# Nanobody edits against a bacterial four helix bundle protein

The target was a four helix bundle protein from bacteria, possibly one domain of a larger chain.

Target sequence: MPPYDITERTFEFAVQIVDLCVRRGERPGAPRRISDQLLKAGTSIGANVEEGQAGQSRADFISKNAIALKEARETAYWLRLLKRTLLVGSSEVETLLAEAEELKRILGAIVCRAKENA

Starting nanobody, numbered sequentially along the chain: QVQLQESGGGLVQPGGSLRLSCTASESLSNLLDMGWYRQISGKERELVARIYIPYPETDYSDSVKGRFTITRDNTKNTVYLQMNSLKRGDTAVYYCNAARITRSGLEDIWGQGTQVTVSS

Modelled complex:
């Protein structure tokens, strides 16, 4: 039971994304549309990591973690957008953006390593 | 910090066998992969065999396929390399390696190395 494994970390990130999106999605228009996209991308990271842990092959593991990486990139994009438009409090968004950027790096390294093999 | 402890090297005649062991200081479930590299004198370190933790696959270099077998024992946090039909060209320092998932990326962990010498 690793305390810092990628599965637990991406689940905790998803919780924080849900929290942000629930509080910020009440206003119609751009706030709600952006929150819907952020919610979808931000929670999908962990969902795909979980699916990759249940994988039966290297190809499946790579595929699921590559999808998780794609979702982390999209999540970072929406968080950067929120930061620049000041639609939400900046410290919360900055914290989540920093985490999304770390998840991009970790997932990228995992996929790259899994692809490297002889 | 995760540490790797290797054992099982030594001197053997051509055609002989050795079994290398590598024990991790914590559960293998925290690792992406684990395996063996070797450094033949005067050459770069090269992959020998690798076992993956999240899925049931192994990789072998072409030079050892059919002769070497990598296995794991999760209850002992140990990976084994069974080396059969050893040849003089297998003489090298063998290093255990693991890829550990950390908060900031992947970390390569290396053992100290164990000498395998195949000599007639």
């Amino acid at each position: 039971m690793p305390p810092y494994d990628i599965t637990e970390r991406t689940f905790e990130f998803a919780v924080q994304i849900v929290d942000l999106c629930v509080r910020r999605g009440e206003r119609p228009g751009a706030p709600r549309r952006i929150s819907d996209q952020l919610l979808k991308a931000g929670t999908s990271i962990g969902a795909n990591v979980e699916e990759g842990q249940a994988g039966q092959s290297r190809a499946d593991f790579i595929s699921k973690n590559a999808i998780a990486l794609k979702e982390a990139r999209e999540t970072a994009y929406w968080l950067r957008l929120l930061k620049r438009t000041l639609l939400v409090g900046s410290s919360e968004v900055e914290t989540l953006l920093a985490e999304a950027e770390e998840l991009k790096r970790i997932l990228g390294a995992i996929v790259c390593r899994a692809k490297e093999n002889a | 910090q995760v540490q790797l402890q290797e054992s099982g090297g030594g001197l053997v005649q051509p055609g002989g066998s050795l079994r290398l062991s590598c024990t991790a200081s914590e559960s293998l479930s925290n690792l992406l992969d684990m395996g063996w590299y070797r450094q033949i004198s005067g050459k770069e370190r090269e992959l020998v065999a690798r076992i993956y933790i999240p899925y049931p696959e192994t990789d072998y270099s072409d030079s050892v396929k059919g002769r070497f077998t990598i296995t794991r024992d999760n209850t002992k946090n140990t990976v084994y390399l069974q080396m059969n039909s050893l040849k003089r060209g297998d003489t090298a320092v063998y290093y255990c390696n693991a890829a550990r998932i950390t908060r900031s990326g992947l970390e390569d962990i290396w053992g100290q190395g164990t000498q395998v010498t195949v000599s007639s």

All structures and binding changes here came from a structure prediction model's assessment of each variant, and none was measured.

## Candidate 1: Ser104→Lys

Ser104→Lys, in the binder's CDR3, left predicted binding about unchanged. Serine had only grazed target Arg105 and Ile106, and lysine grazed Ile106 alone. The longer, positively charged side chain found no steady partner, and the starting design remained the current lead.

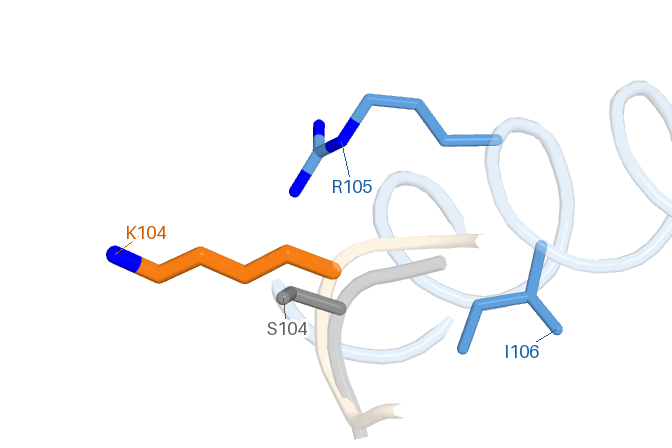
Ser104→Lys near target Arg105 and Ile106, with the old side chain gray, the new one orange and target residues blue. In every panel, a dashed line is a polar contact in that particular model; the text goes by what most predictions agree on, which may be fewer bonds.

## Candidate 2: Leu32→Ile + Arg103→Ile

Leu32→Ile in CDR1 with Arg103→Ile in CDR3 was disfavored by the calculation. Leu32 had rested against target Phe61, Ile110 and Arg113, whereas isoleucine reached only Ile110. Ile103 kept the backbone hydrogen bond to target Arg9 and traded target Tyr4 for Pro2, while binder Ile101 gained target Ile6. Either edit could have caused the decline, and both were dropped.

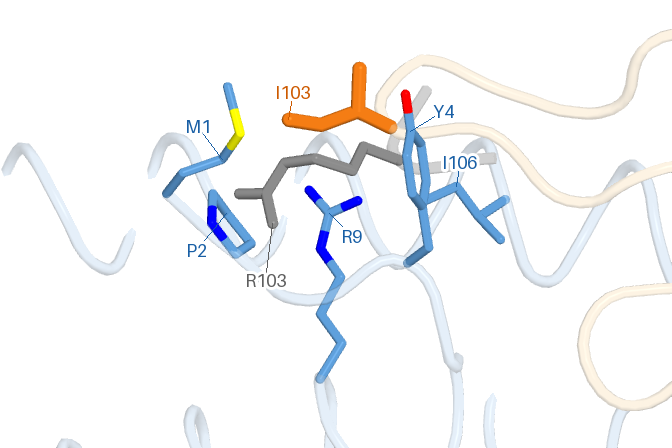
Arg103→Ile with target Met1, Pro2, Tyr4, Arg9 and Ile106.

## Candidate 3: Asn30→Ser + Ser104→Thr

The pair Asn30→Ser + Ser104→Thr performed much like the current lead in silico. In CDR1, Ser30 met target Pro3, where asparagine had made no lasting contact. Thr104 only brushed target Arg105, and binder Ile101 settled against target Ile106. These additions brought no clear advantage, so the pair was set aside.

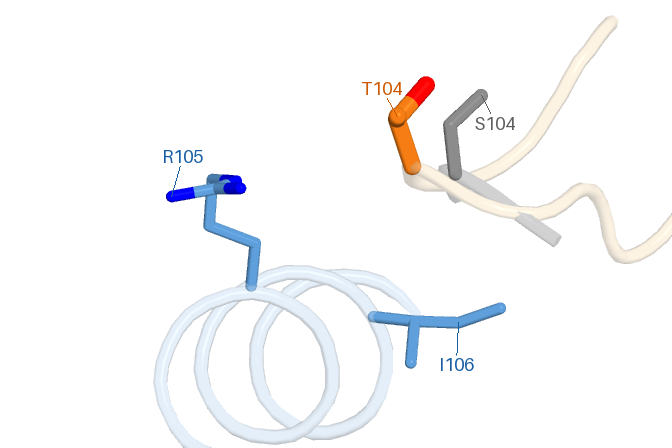
Ser104→Thr beside target Arg105 and Ile106.

## Candidate 4: Pro54→Ala

Pro54→Ala, in CDR2, was neutral in the calculation. Alanine lay against target Phe61 as proline had, although binder Arg103 lost touch with target Tyr4. A methyl group seemed enough to meet the aromatic ring, but the edit was not adopted.

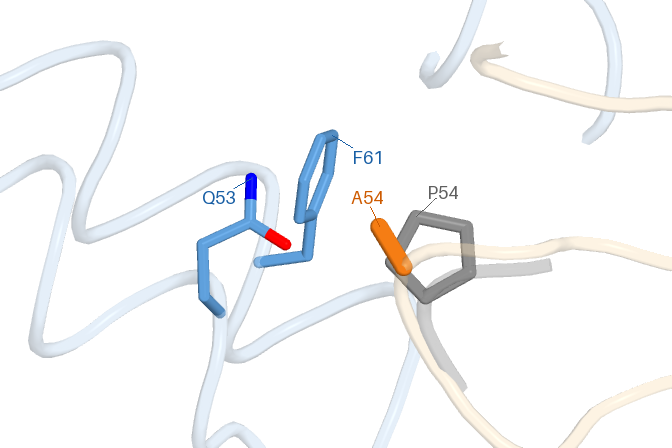
Pro54→Ala with target Gln53 and Phe61.

## Candidate 5: Ser104→Thr

Ser104→Thr alone gave a better predicted binder and became the current lead. Where serine had skimmed the surface, threonine packed against Glu102 and Arg105 on a target helix, and binder Ile101 again gained target Ile106. The added methyl group may have improved the fit while keeping the residue small and polar. The contacts did not explain why this benefit was absent alongside Asn30→Ser.

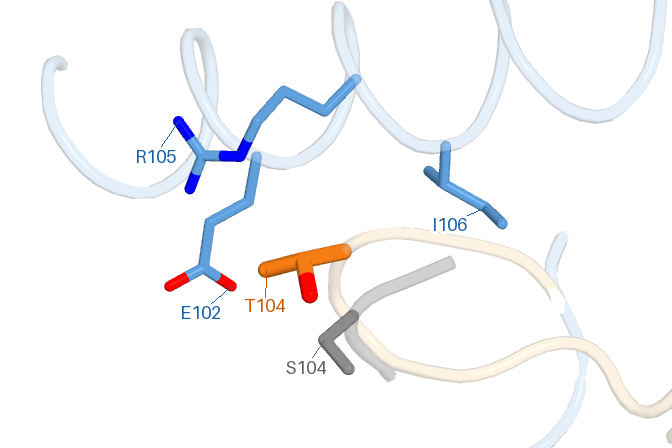
Ser104→Thr with target Glu102, Arg105 and Ile106.

## Candidate 6: Tyr52→Trp

Tyr52→Trp, in CDR2, outperformed the current lead in silico. Tyrosine had leaned on target Arg58 and hydrogen bonded to target Asn117. Tryptophan gave up that bond but spanned target Arg58, Arg113 and Ala114, while binder Arg50 came close to the like-charged Arg58. A broad indole ring suits arginine side chains, and the wider coverage probably outweighed these costs. Trp52 was carried forward with Thr104.

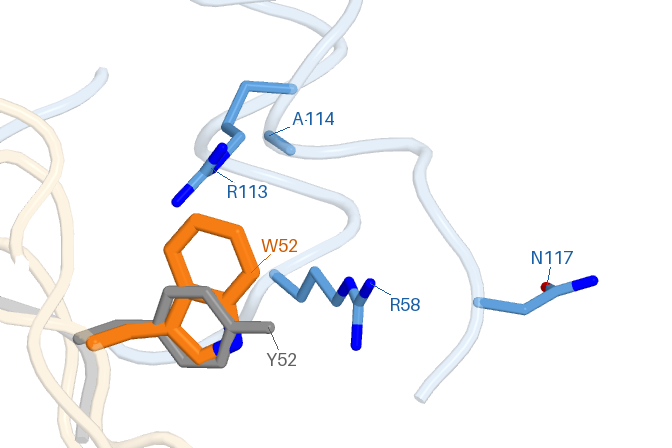
Tyr52→Trp among target Arg58, Arg113, Ala114 and Asn117.

## Candidate 7: Arg103→His

Arg103→His produced a poorer predicted binder. In the current lead, arginine packed against target Pro2 and Arg9, hydrogen bonded to Arg9 through its backbone and, despite that nearby positive charge, formed salt bridges with target Glu99 and Glu102. Histidine contacted only target Tyr4. Binder Ile101 and Thr104 also lost target Ile106 and Glu102, respectively, suggesting that the loop sat less snugly. Arginine stayed.

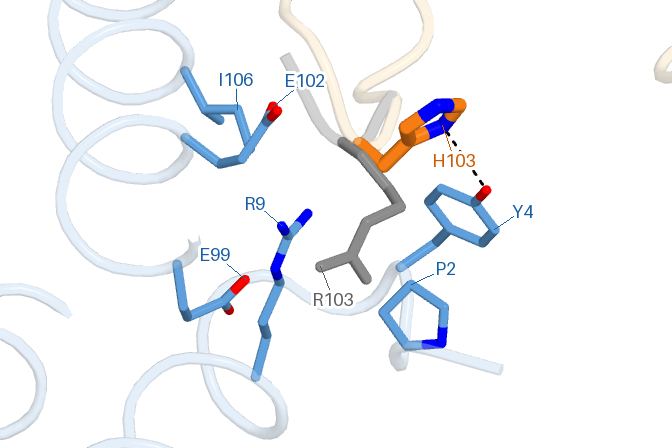
Arg103→His with target Pro2, Tyr4, Arg9, Glu99 and Glu102.

## Candidate 8: Ala99→Val

The calculation was largely indifferent to Ala99→Val in CDR3. Both side chains made only glancing contact with target Arg113. Binder Arg103 gained target Tyr4, but binder Asn97 lost its hydrogen bond to Arg113, Trp52 left target Arg58, and Ile101 left target Ile106. These shifts had little net effect, and the edit was not kept.

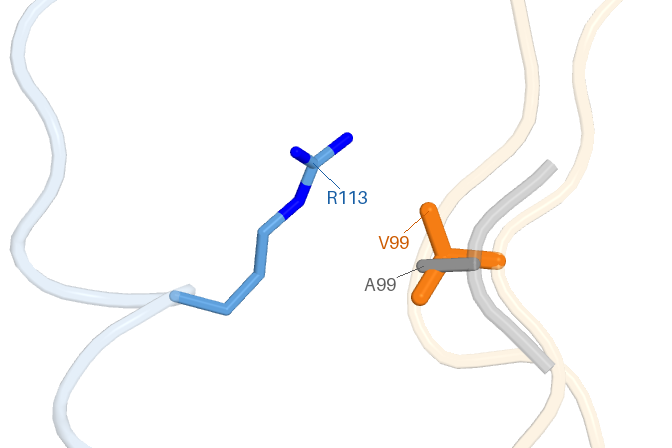
Ala99→Val next to target Arg113.

## Candidate 9: Arg103→Ile

On its own, Arg103→Ile underperformed in silico and was discarded. Isoleucine preserved the backbone hydrogen bond to target Arg9 but lost arginine's packing and its salt bridges to target Glu99 and Glu102. Binder Ile101 and Thr104 lost the same contacts as with histidine. Removing the like charge near Arg9 apparently did not make up for a looser CDR3.

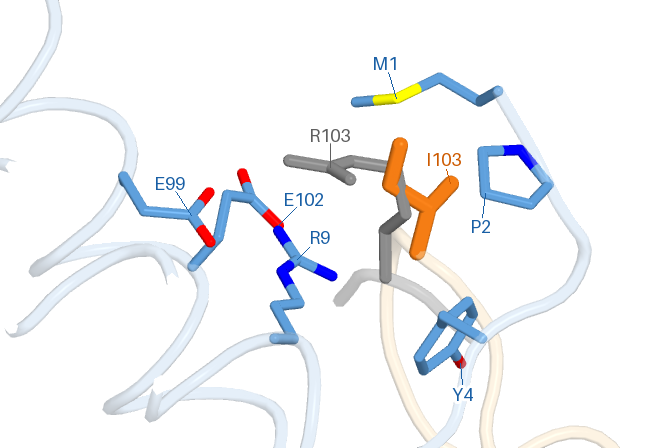
Arg103→Ile with target Pro2, Tyr4, Arg9, Glu99 and Glu102.

## Candidate 10: Thr104→Ile + Gly105→Arg

The calculation disfavored the CDR3 pair Thr104→Ile + Gly105→Arg. Threonine's packing against target Glu102 gave way to light contact with target Glu102 and Arg105. Binder Gly105 had brushed target Ile106 and Ala109, while its replacement brushed only Ile106, and binder Leu106 lost target Ile110. The added bulk may have held the loop off the helix, though neither edit was isolated. Both were dropped.

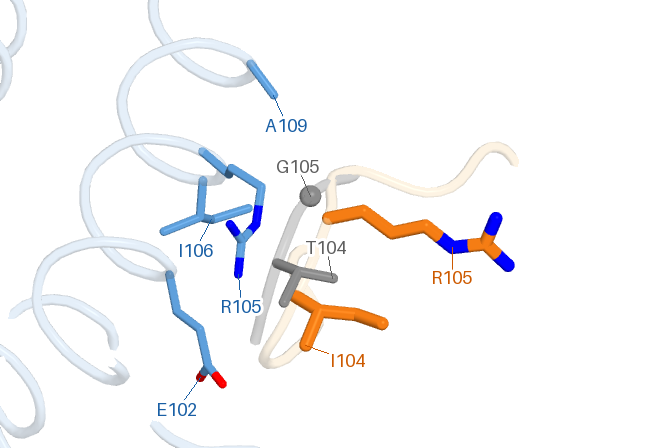
Thr104→Ile + Gly105→Arg facing target Glu102, Arg105, Ile106 and Ala109.

## Candidate 11: Ala99→His

With Ala99→His, predicted binding stayed about level. Histidine packed against and hydrogen bonded to target Arg113, which alanine had hardly reached. However, Arg113 lost its hydrogen bond with binder Asn97 and its salt bridge with binder Asp108. The edit seemed to exchange partners without adding support, and alanine was retained.

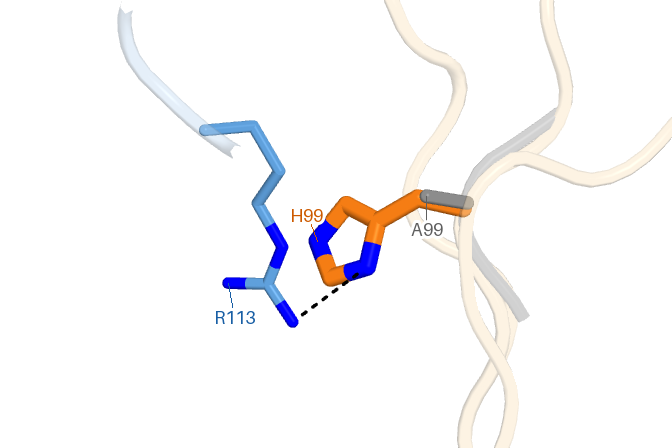
Ala99→His beside target Arg113.

## Candidate 12: Pro54→His

Pro54→His was neither favored nor disfavored by the calculation. Histidine kept proline's contact with target Phe61 and added packing and a hydrogen bond to target Gln53. Binder Glu57 gained a salt bridge to target Arg58, and binder Arg50 moved away from that like charge. Why these attractive changes brought no gain was unclear, and the current lead stood.

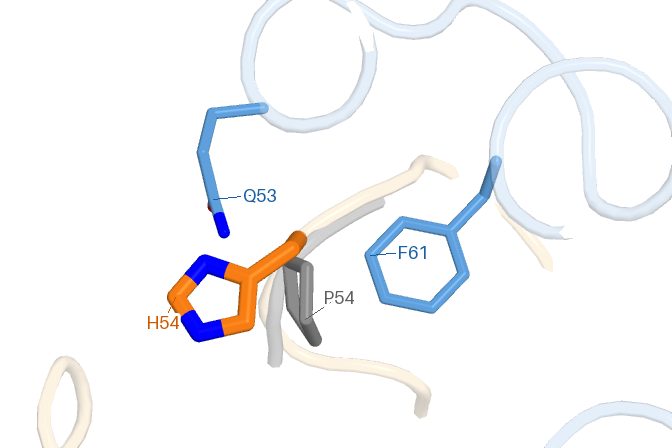
Pro54→His with target Gln53 and Phe61.

## Candidate 13: Ile53→Met + Tyr55→Phe

The CDR2 pair Ile53→Met + Tyr55→Phe was favored by the calculation and joined Trp52 and Thr104 in the current lead. Neither residue at position 53 touched the target consistently, and Phe55 covered target Ser57, Arg58 and Phe61 just as tyrosine had. The contacts therefore left the gain unexplained. Removing the hydroxyl may have eased burial of the ring, or methionine may have adjusted the loop from within.

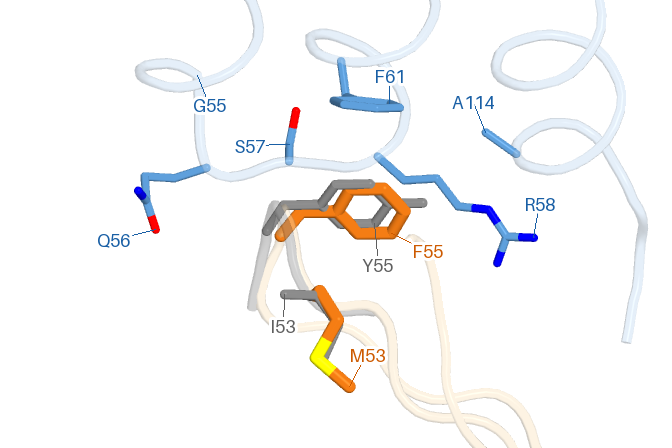
Ile53→Met + Tyr55→Phe near target Gln56, Ser57, Arg58 and Phe61.

## Candidate 14: Leu32→Glu + Arg50→Tyr

Leu32→Glu in CDR1 with Arg50→Tyr in CDR2 yielded a far poorer predicted binder. Glu32 kept target Ile110 and Arg113 but lost Phe61. Tyr50 packed against target Arg58 and Asn117, removing arginine's like-charge encounters but also its salt bridge to target Glu116.

Binder Trp52 shifted from target Arg113 to Phe61, Phe55 lost target Arg58, and framework Leu47 lost target Ala118. New contacts from binder Glu57 and Thor104's neighborhood did not compensate. A carboxylate on a largely hydrophobic patch and the broken salt bridge were both plausible causes, and the pair was rejected.

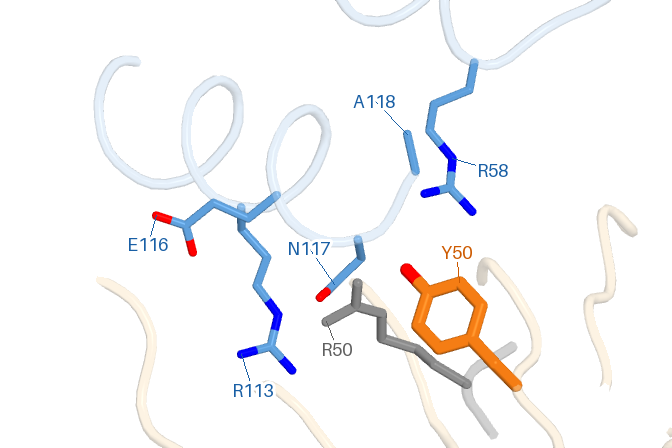
Arg50→Tyr with target Arg58, Arg113, Glu116 and Asn117.

## Candidate 15: Ile101→Trp + Arg103→Lys

Together, the CDR3 edits Ile101→Trp + Arg103→Lys underperformed in silico. Trp101 extended isoleucine's contact with target Ile110 to Tyr4 and Ile6. Lys103 kept the backbone hydrogen bond to target Arg9 but lost arginine's packing against target Met1 and Tyr4 and its salt bridge to Glu102. Positive charge alone did not reproduce arginine's contacts, although the tryptophan might also have been responsible for the decline. Neither edit was kept.

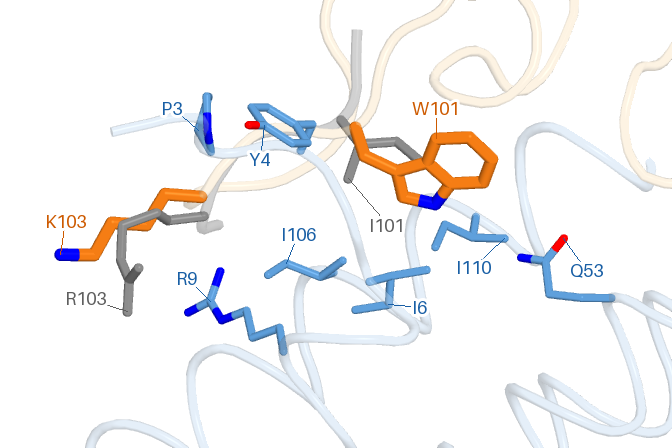
Ile101→Trp + Arg103→Lys with target Tyr4, Ile6, Arg9 and Ile110.

## Candidate 16: Arg103→Ser + Asp108→Ile

In silico, the CDR3 pair Arg103→Ser + Asp108→Ile roughly matched the current lead. Ser103 held the backbone bond to target Arg9 and touched Asp5, losing Met1, Tyr4 and the Glu102 salt bridge. Ile108 merely grazed target Arg113, with which aspartate had formed a salt bridge.

Binder Leu47, Ala99 and Ile101 picked up target Asn117, Arg113 and Ile6, respectively, while Leu32 lost target Ile110 and Arg113, and Leu47 lost Ala118. This rearrangement may have offset the missing salt bridges. The current lead was unchanged.

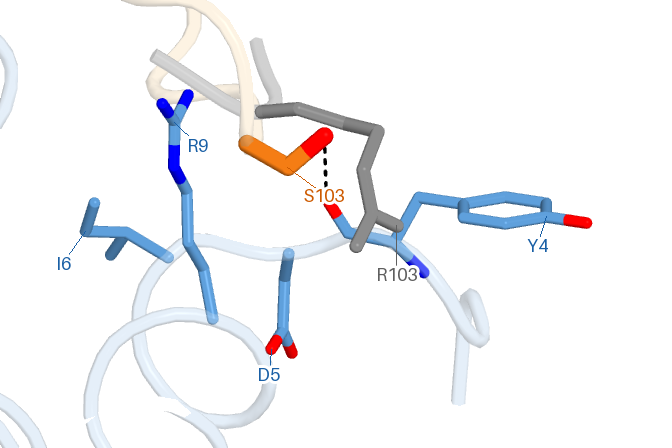
Arg103→Ser near target Tyr4, Asp5, Ile6 and Arg9, with the old binder laid onto the new pose.

## The final design

The best design was candidate 13, carrying Tyr52→Trp + Ile53→Met + Tyr55→Phe + Ser104→Thr. It was a far better predicted binder than the start, with a moderately confident modelled interface.

Final sequence: QVQLQESGGGLVQPGGSLRLSCTASESLSNLLDMGWYRQISGKERELVARIWMPFPETDYSDSVKGRFTITRDNTKNTVYLQMNSLKRGDTAVYYCNAARITRTGLEDIWGQGTQVTVSS

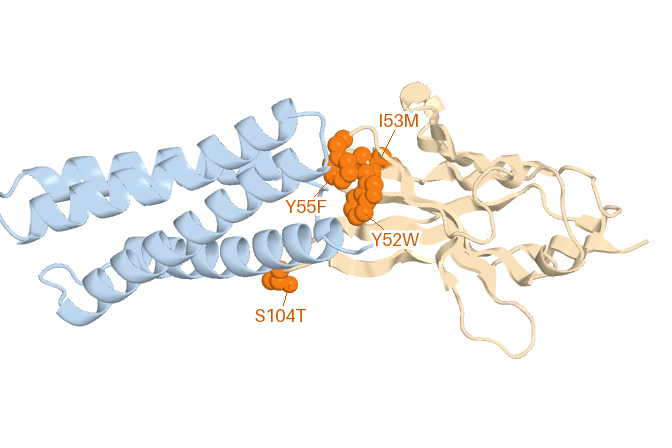
The whole final complex, with the target pale blue, the binder pale orange and side chains that differ from the start as orange spheres.

## What the predictions favor for this target

The predictions favored aromatic and aliphatic side chains over target Arg58, Phe61, Ile110 and Arg113. Binder Trp52 spanned both arginines, Phe55 covered Arg58 and Phe61, and Leu32, Ile101 and Leu106 met Ile110. Phe55 was favored only as a pair with Met53.

Polar partners surrounded this packing. Binder Asp33, Asn97 and Asp108 engaged target Arg113, binder Glu57 and Asp59 engaged target Arg58, and binder Arg50 paired with target Glu116. Most were never varied, so their support is structural only.

In CDR3, the calculation preferred the small, polar threonine at 104, although it made no steady contact in the final model. Arginine at 103, reaching target Glu102, was preferred to histidine or isoleucine, but the neutral Ser103 + Ile108 pair suggested it was not indispensable.

The predictions argued against the tested pairs that replaced Leu32, especially Glu32 with Tyr50, against added bulk at 104 and 105 together, and against Trp101 with Lys103. Positions 54 and 99 tolerated substitution, but extra hydrogen bonds there brought no predicted gain.